Side-chain substitutions in a minibinder against a protein adenylyltransferase

A phenylalanine on one of its helices marks this site on the target, a protein adenylyltransferase. Around it lie aliphatic side chains, a strand and several carboxylates.

Target sequence: MLTKKEIINLLKKELPYLKAIFGVKRIGLFGSFSKGIQREDSDVDIIVEFEKPIGLKFVELADYIENLLGRKIDILTPAGIKTIRIRKVAEDIEKSIIYV

The 85-residue starting binder: NIDKFFKKIFEILKKGEEEAKAKASGLSPIEKFLGSEKFADALMEIRRIKRRAEREGMTEEEVLRELAKKLPLLYAFIKKELEKQ

Co-folded model of the target and the binder:
């Protein structure tokens, strides 16, 4: 089963490429994988901060990370966190983030 | 099929993004949105809708209803562009 440590290691290796090609400023893991409570069928929850908006190249980034991890992902941005209406949910996400 | 419909949606969004980037000023709300960080979160939502559509065999109308519910600004733009065809 895919683990937190494996995800972090893969993302760390790829970080120079993600920065150069997709304009990634920071990338992190959150949710069930960061907490170690993931199920076998859990999606990987990724937070991404960009230097500048990348538009539709975002779809390429999502596909790239899915292929890298071999698993479906959900990507959230800082702007996306700000739209979460239930404050407790947003706080729990922010507390669980492990940046690479 | 539904895959072709999603390709059309992404083509519409790409064209809209390119046209917004070509403008120097006077951007509409949709054009500002297409250049914003929030567009990435919307694209992730479209990907979630696509996964559901594939799993459940959703029709184009069902997809449009989900877009209208979850992403009303993009829905309005997509619908307008689809009607031009």
């Amino acid at each position: 089963m895919l683990t937190k440590k494996e995800i972090i290691n893969l993302l760390k290796k790829e970080l120079p490429y993600l920065k150069a090609i997709f304009g990634v400023k920071r990338i992190g893991l959150f949710g069930s994988f960061s907490k170690g409570i993931q199920r076998e069928d859990s999606d990987v929850d990724i937070i991404v901060e960009f230097e500048k908006p990348i538009g539709l190249k975002f779809v390429e980034l999502a596909d790239y990370i899915e292929n890298l991890l071999g698993r479906k992902i959900d990507i959230l941005t800082p702007a996306g966190i700000k739209t979460i209406r239930i404050r407790k949910v947003a706080e729990d996400i922010e507390k669980s983030i492990i940046y690479v | 099929n539904i895959d072709k419909f999603f390709k059309k949606i992404f083509e519409i969004l790409k064209k809209g993004e390119e046209e917004a980037k070509a403008k120097a000023s006077g951007l509409s709300p949709i054009e500002k949105f297409l250049g914003s960080e929030k567009f990435a979160d919307a694209l992730m939502e479209i990907r979630r809708i696509k996964r559901r559509a594939e799993r459940e065999g959703m029709t184009e109308e069902e997809v449009l209803r989900e877009l209208a519910k979850k992403l009303p600004l993009l829905y309005a733009f997509i619908k307008k562009e689809l009607e031009k065809q």

All structures and binding outcomes here are computed, and none comes from an experiment.

The binder lays its third helix across target Phe58, while its first helix meets target Gly55 and Leu56. Every substitution is in the binder, and each mutant is compared with its parent, the best design at that point.

1. Ala40, which rests against target Phe58, goes to Leu. Predicted binding is worse than the parent's. The leucine also reaches target Phe50, Gly55 and Thr77, but binder Met44 loses target Asp74, so the extra bulk may disturb how the helix sits.

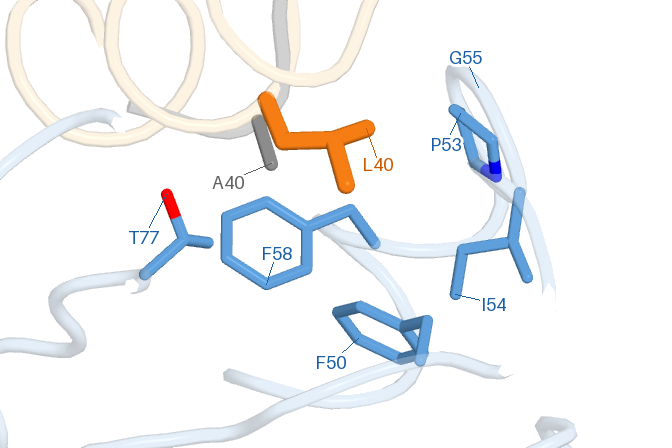
Ala40 to Leu, with the old side chain gray, the new one orange, and target residues including Phe50 and Phe58 blue. These views use one predicted model apiece and draw its polar contacts as dashes; the text follows the consensus of the predictions, so the two can differ.

2. Glu37 goes to Asp and Ala40 to Ile. The glutamate lies against target Thr77 and Ala79, the alanine against Phe58. Binding would probably be severely compromised. Asp37 only grazes the target, while Ile40 meets target Phe50 and Phe58. Crowding at position 40 is plausible, though the two effects are not separated.

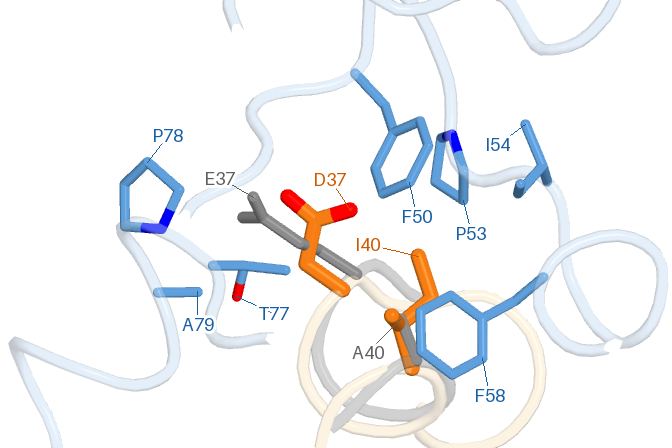
Glu37 to Asp and Ala40 to Ile, near target Phe50, Phe58, Thr77 and Ala79.

3. Arg48, salt-bridged to target Asp74, becomes Asn. Predicted recognition is far poorer than in the parent, and the mutant cannot be placed reliably on the target. A short, neutral amide presumably cannot replace the ion pair.

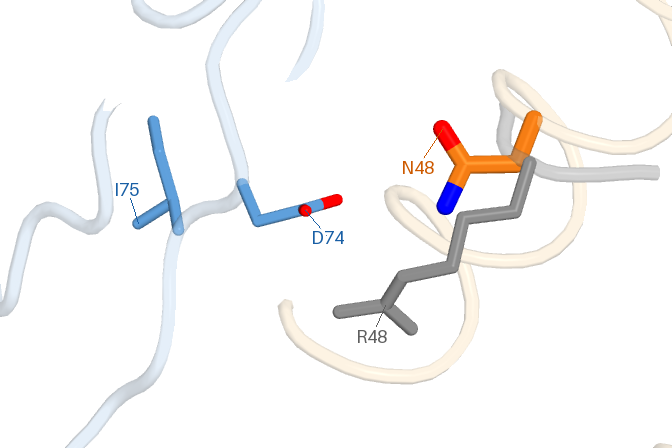
Arg48 to Asn, with target Asp74 and Ile75.

4. Glu37 to Asp is now paired with Arg52 to Lys. Glu37 touches target Thr77 and Ala79, whereas Arg52 has no consistent partner. Computed binding is better, and this mutant becomes the parent. Asp37 brushes target Pro53, Thr77 and Ala79, and Lys52 still holds nothing, so the contacts do not explain the gain or assign it to either substitution.

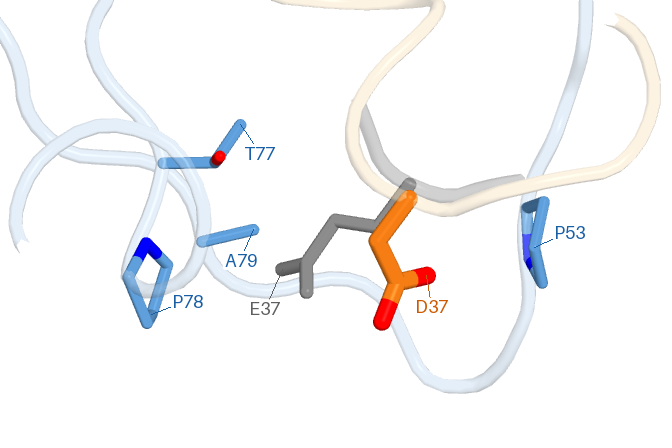
Glu37 to Asp, beside target Pro53, Thr77 and Ala79.

5. Met44, lying across target Phe58, Asp74 and Ile75, goes to Gln. Binding would probably improve, and the substitution is carried forward. The glutamine stays against Phe58 and hydrogen-bonds to Asp74 and the Ile75 backbone. An amide seems well suited to this boundary between a ring and a strand's polar groups. Meanwhile, binder Arg51 gains a salt bridge to target Asp43, and binder Arg47 loses one to target Asp63.

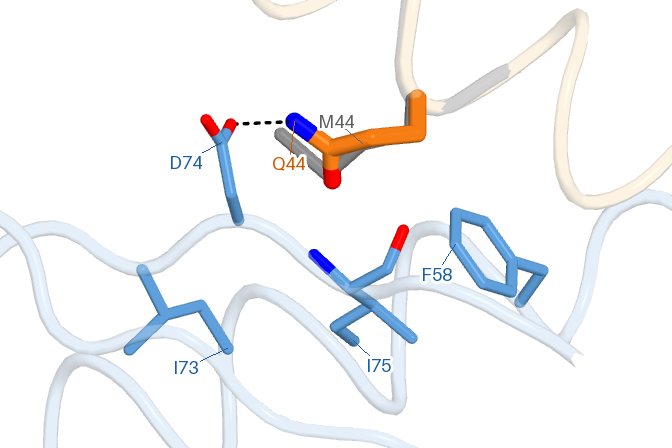
Met44 to Gln, with target Phe58, Asp74 and Ile75.

6. Phe10, which leans on target Leu56 and Val59 from the first helix, becomes Trp. Modelled recognition is about equal to that of the parent, which is retained. The indole keeps only Val59, and its added size apparently buys nothing.

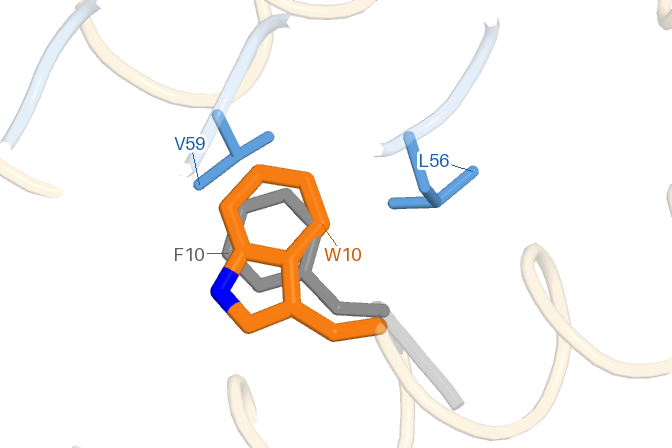
Phe10 to Trp, beside target Leu56 and Val59.

7. Leu13, in glancing contact with target Leu56, goes to Gly. Predicted binding is far worse. The glycine makes similarly faint contact, so the cause may lie within the binder, where glycine would remove packing and loosen the first helix.

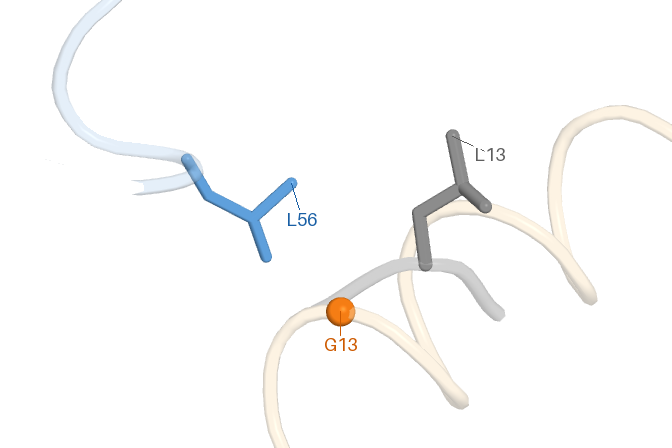
Leu13 to Gly, near target Leu56.

8. Phe10, the ring against target Leu56 and Val59, is replaced by Lys. Binding would probably be little changed, and the parent stays. The lysine only skims both residues, while binder Lys14 settles onto Leu56. The ring appears dispensable, perhaps because a neighbor can cover for it.

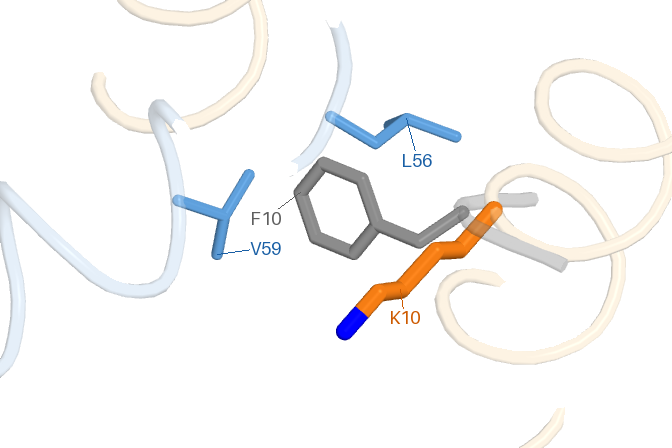
Phe10 to Lys, with target Leu56 and Val59.

9. Asp41 goes to Phe. The aspartate hydrogen-bonds to the side chain of target Thr77 and the backbone of Thr77 and Gly80. Predicted recognition is much poorer. The ring merely rests on Gly80, and binder Gln44 loses its bond to target Ile75. A bulky group unable to hydrogen-bond probably leaves this polar patch unsatisfied.

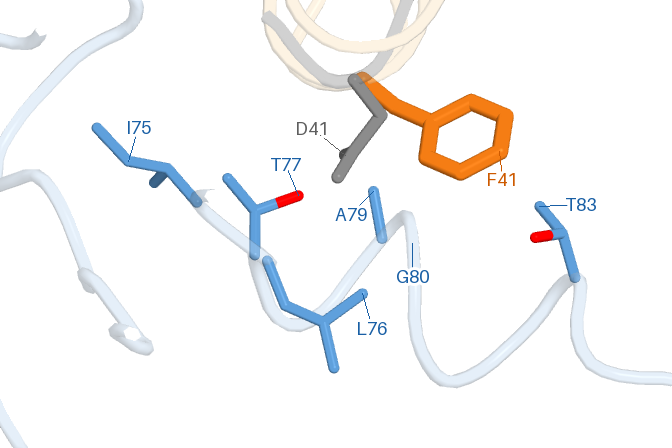
Asp41 to Phe, near target Ile75, Thr77 and Gly80.

10. Phe39, which covers target Gly55 and Leu56, becomes Tyr. Computed binding is better than the parent's, and Tyr39 is kept. The tyrosine contacts only Gly55, but binder Lys14 and Glu17 now lie against Leu56, while binder Phe10 leaves target Val59. No hydrogen bond from the hydroxyl to the target appears, so the benefit may be an indirect one, through the seating of the first helix.

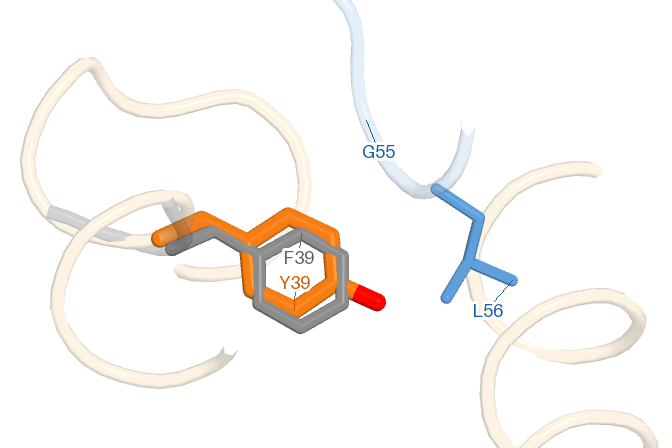
Phe39 to Tyr, beside target Gly55 and Leu56.

11. Leu13, which in this parent sits against target Leu56, goes to Pro. Binding would probably be badly compromised. No dependable model of the complex emerges. Proline lacks the backbone NH that a helix needs and likely disrupts this one.

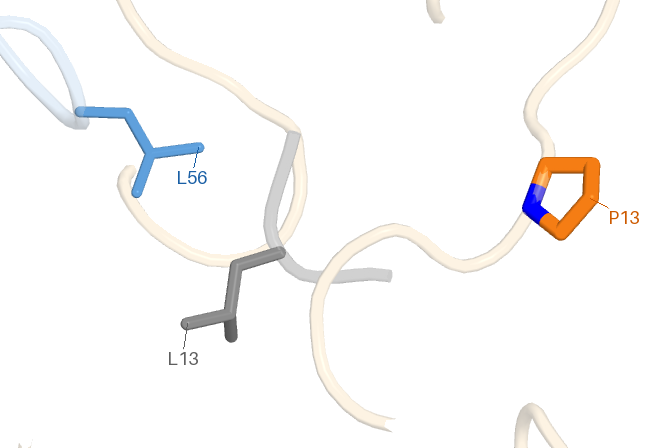
Leu13 to Pro, superimposed on the parent's pose near target Leu56.

12. Lys38 goes to Arg and Ala40 to Phe. The lysine just reaches target Ala79, and the alanine abuts target Phe58. Modelled recognition is far poorer. Arg38 finds target Thr83, and Phe40 spreads over target Phe50, Pro53, Ile54, Gly55, Phe58 and Thr77, yet binder Gln44 loses its bond to target Ile75. The ring may prop the helix away from the strand, although Arg38 could share the blame.

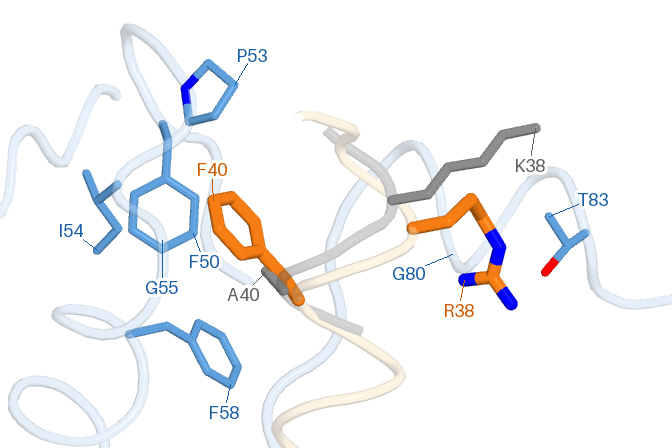
Lys38 to Arg and Ala40 to Phe, with target Phe50, Phe58 and Thr83.

13. Leu43, nestled against target Leu56 and Phe58, becomes Lys. Predicted binding is far worse than the parent's. The binder's placement is uncertain, but burying a charge against these hydrophobic side chains would likely be costly.

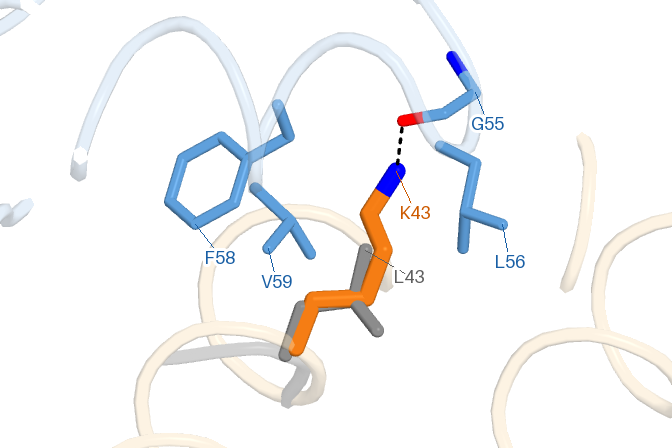
Leu43 to Lys, near target Leu56 and Phe58.

14. Leu43 to Gly removes that side chain from target Leu56 and Phe58 altogether. Binding would probably suffer greatly. The binder shifts, with Gly43 scarcely reaching the patch and binder Glu17 losing target Gly55 and Leu56. New contacts from binder Phe10 and Lys14 to target Glu60 apparently cannot repay the lost hydrophobic packing.

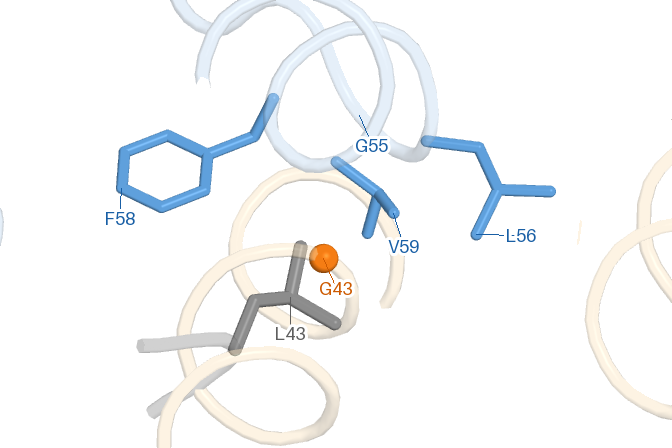
Leu43 to Gly, with target Gly55, Leu56, Phe58 and Val59.

15. Leu43, again starting from its seat on target Leu56 and Phe58, goes to Gln. Predicted recognition is far poorer. The glutamine touches both and even hydrogen-bonds to the backbone of target Gly55. Taken with lysine and glycine, this suggests that the space must be filled with something nonpolar.

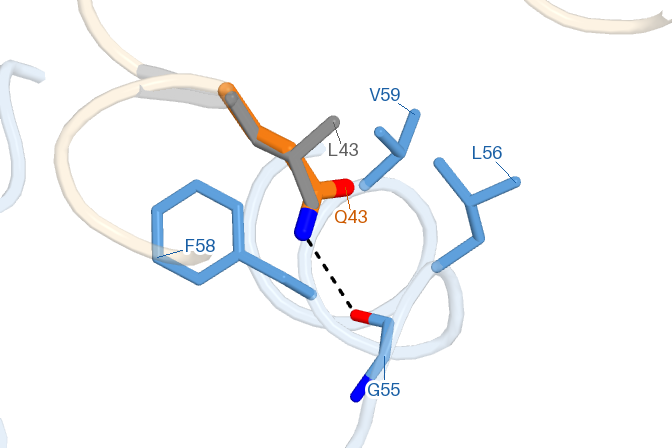
Leu43 to Gln, beside target Gly55, Leu56 and Phe58.

16. Leu13, against target Leu56, becomes Ile. Computed binding is worse than the parent's. Isoleucine keeps that contact, but binder Glu17 comes off target Gly55. Like glycine and proline, though more mildly, a beta-branched residue may upset the first helix or its packing.

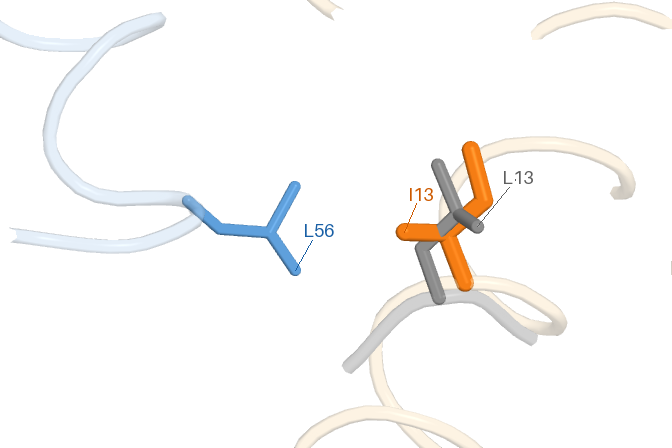
Leu13 to Ile, with target Leu56.

17. Ala40 goes to Lys and Asp41 to Gln, replacing the methyl on target Phe58 and the carboxylate bonded to target Thr77 and Gly80. Binding would probably be severely compromised. The modelled complex is too uncertain to read contacts from. Crowding at position 40 would fit the earlier mutants, but this pair alone cannot establish it.

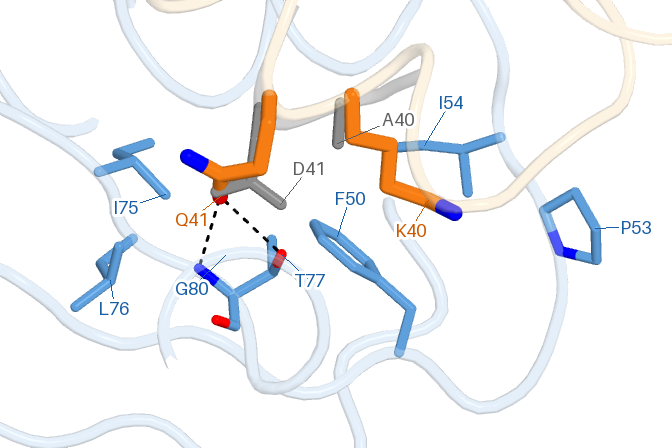
Ala40 to Lys and Asp41 to Gln, near target Phe50, Thr77 and Gly80.

18. Asp41 goes to Thr and Arg47 to Leu. The aspartate holds target Thr77 and Gly80, while the arginine lies on target Ala62 and pairs with Glu66. Predicted recognition is about equal, so the parent stands. Thr41 touches only Gly80, and Leu47 grazes target Phe58, Val59 and Ala62. Binder Gln44 and Arg51 also lose polar contacts. The contacts do not explain why this costs so little, and one substitution could be offsetting the other.

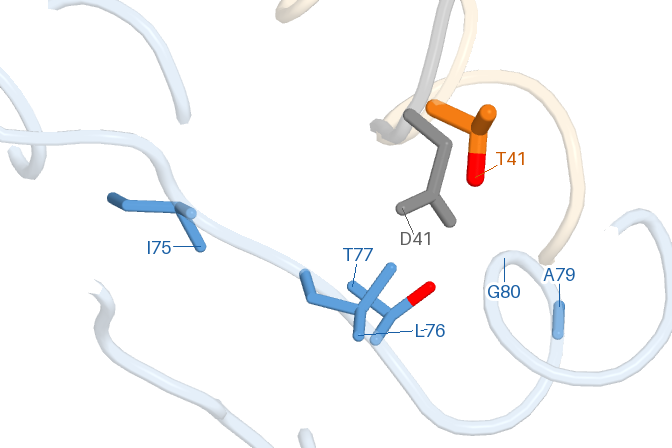
Asp41 to Thr, with target Thr77 and Gly80.

19. Asp41, bonded to target Thr77 and Gly80, goes to Gln alone. Predicted binding is on par with the parent's, and Asp41 stays. The glutamine hydrogen-bonds to target Thr77 and the backbone of Ile75 and Thr77, probably a fair exchange. This points to Lys40 as the main liability in mutant 17.

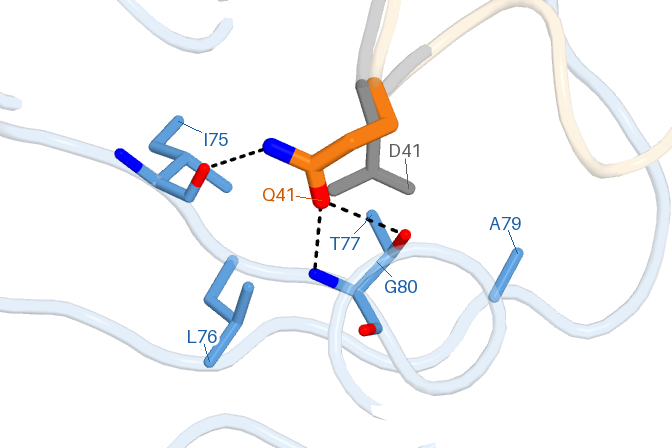
Asp41 to Gln, beside target Ile75, Leu76, Thr77 and Gly80.

The best design is mutant 10, which carries Glu37 to Asp, Phe39 to Tyr, Met44 to Gln and Arg52 to Lys. Its predicted binding is far better than that of the starting binder.

Final sequence: NIDKFFKKIFEILKKGEEEAKAKASGLSPIEKFLGSDKYADALQEIRRIKRKAEREGMTEEEVLRELAKKLPLLYAFIKKELEKQ

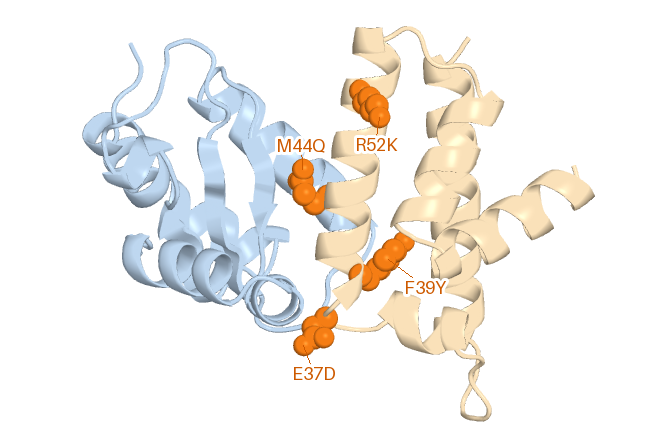
The final complex, with the target pale blue, the binder pale orange, and side chains that differ from the start as orange spheres.

The predictions favor a binder with a close-fitting nonpolar center: Leu43 against target Leu56 and Phe58, and a small Ala40 beside it. Toward the target strand they favor hydrogen bonding, with Gln44 reaching target Asp74 and Ile75, and Asp or Gln at binder position 41 facing target Thr77. Arginines meet the target's carboxylates. Binder Arg48 appears important, Arg51 bridges to target Asp43, Glu66 and Asp74 but is untested, and Arg47 is replaceable, at least alongside Thr41.

Near target Gly55 and Leu56, the preferred binder residues are Tyr39 and Leu13, with Lys14 and Glu17 adding contacts, while position 10 is permissive. Asp37 and Lys52 are supported only as a pair. The predictions argue against bulk at binder position 40, a polar or missing side chain at 43, phenylalanine at 41, asparagine at 48 and helix breakers at 13, even where a substitution adds contacts.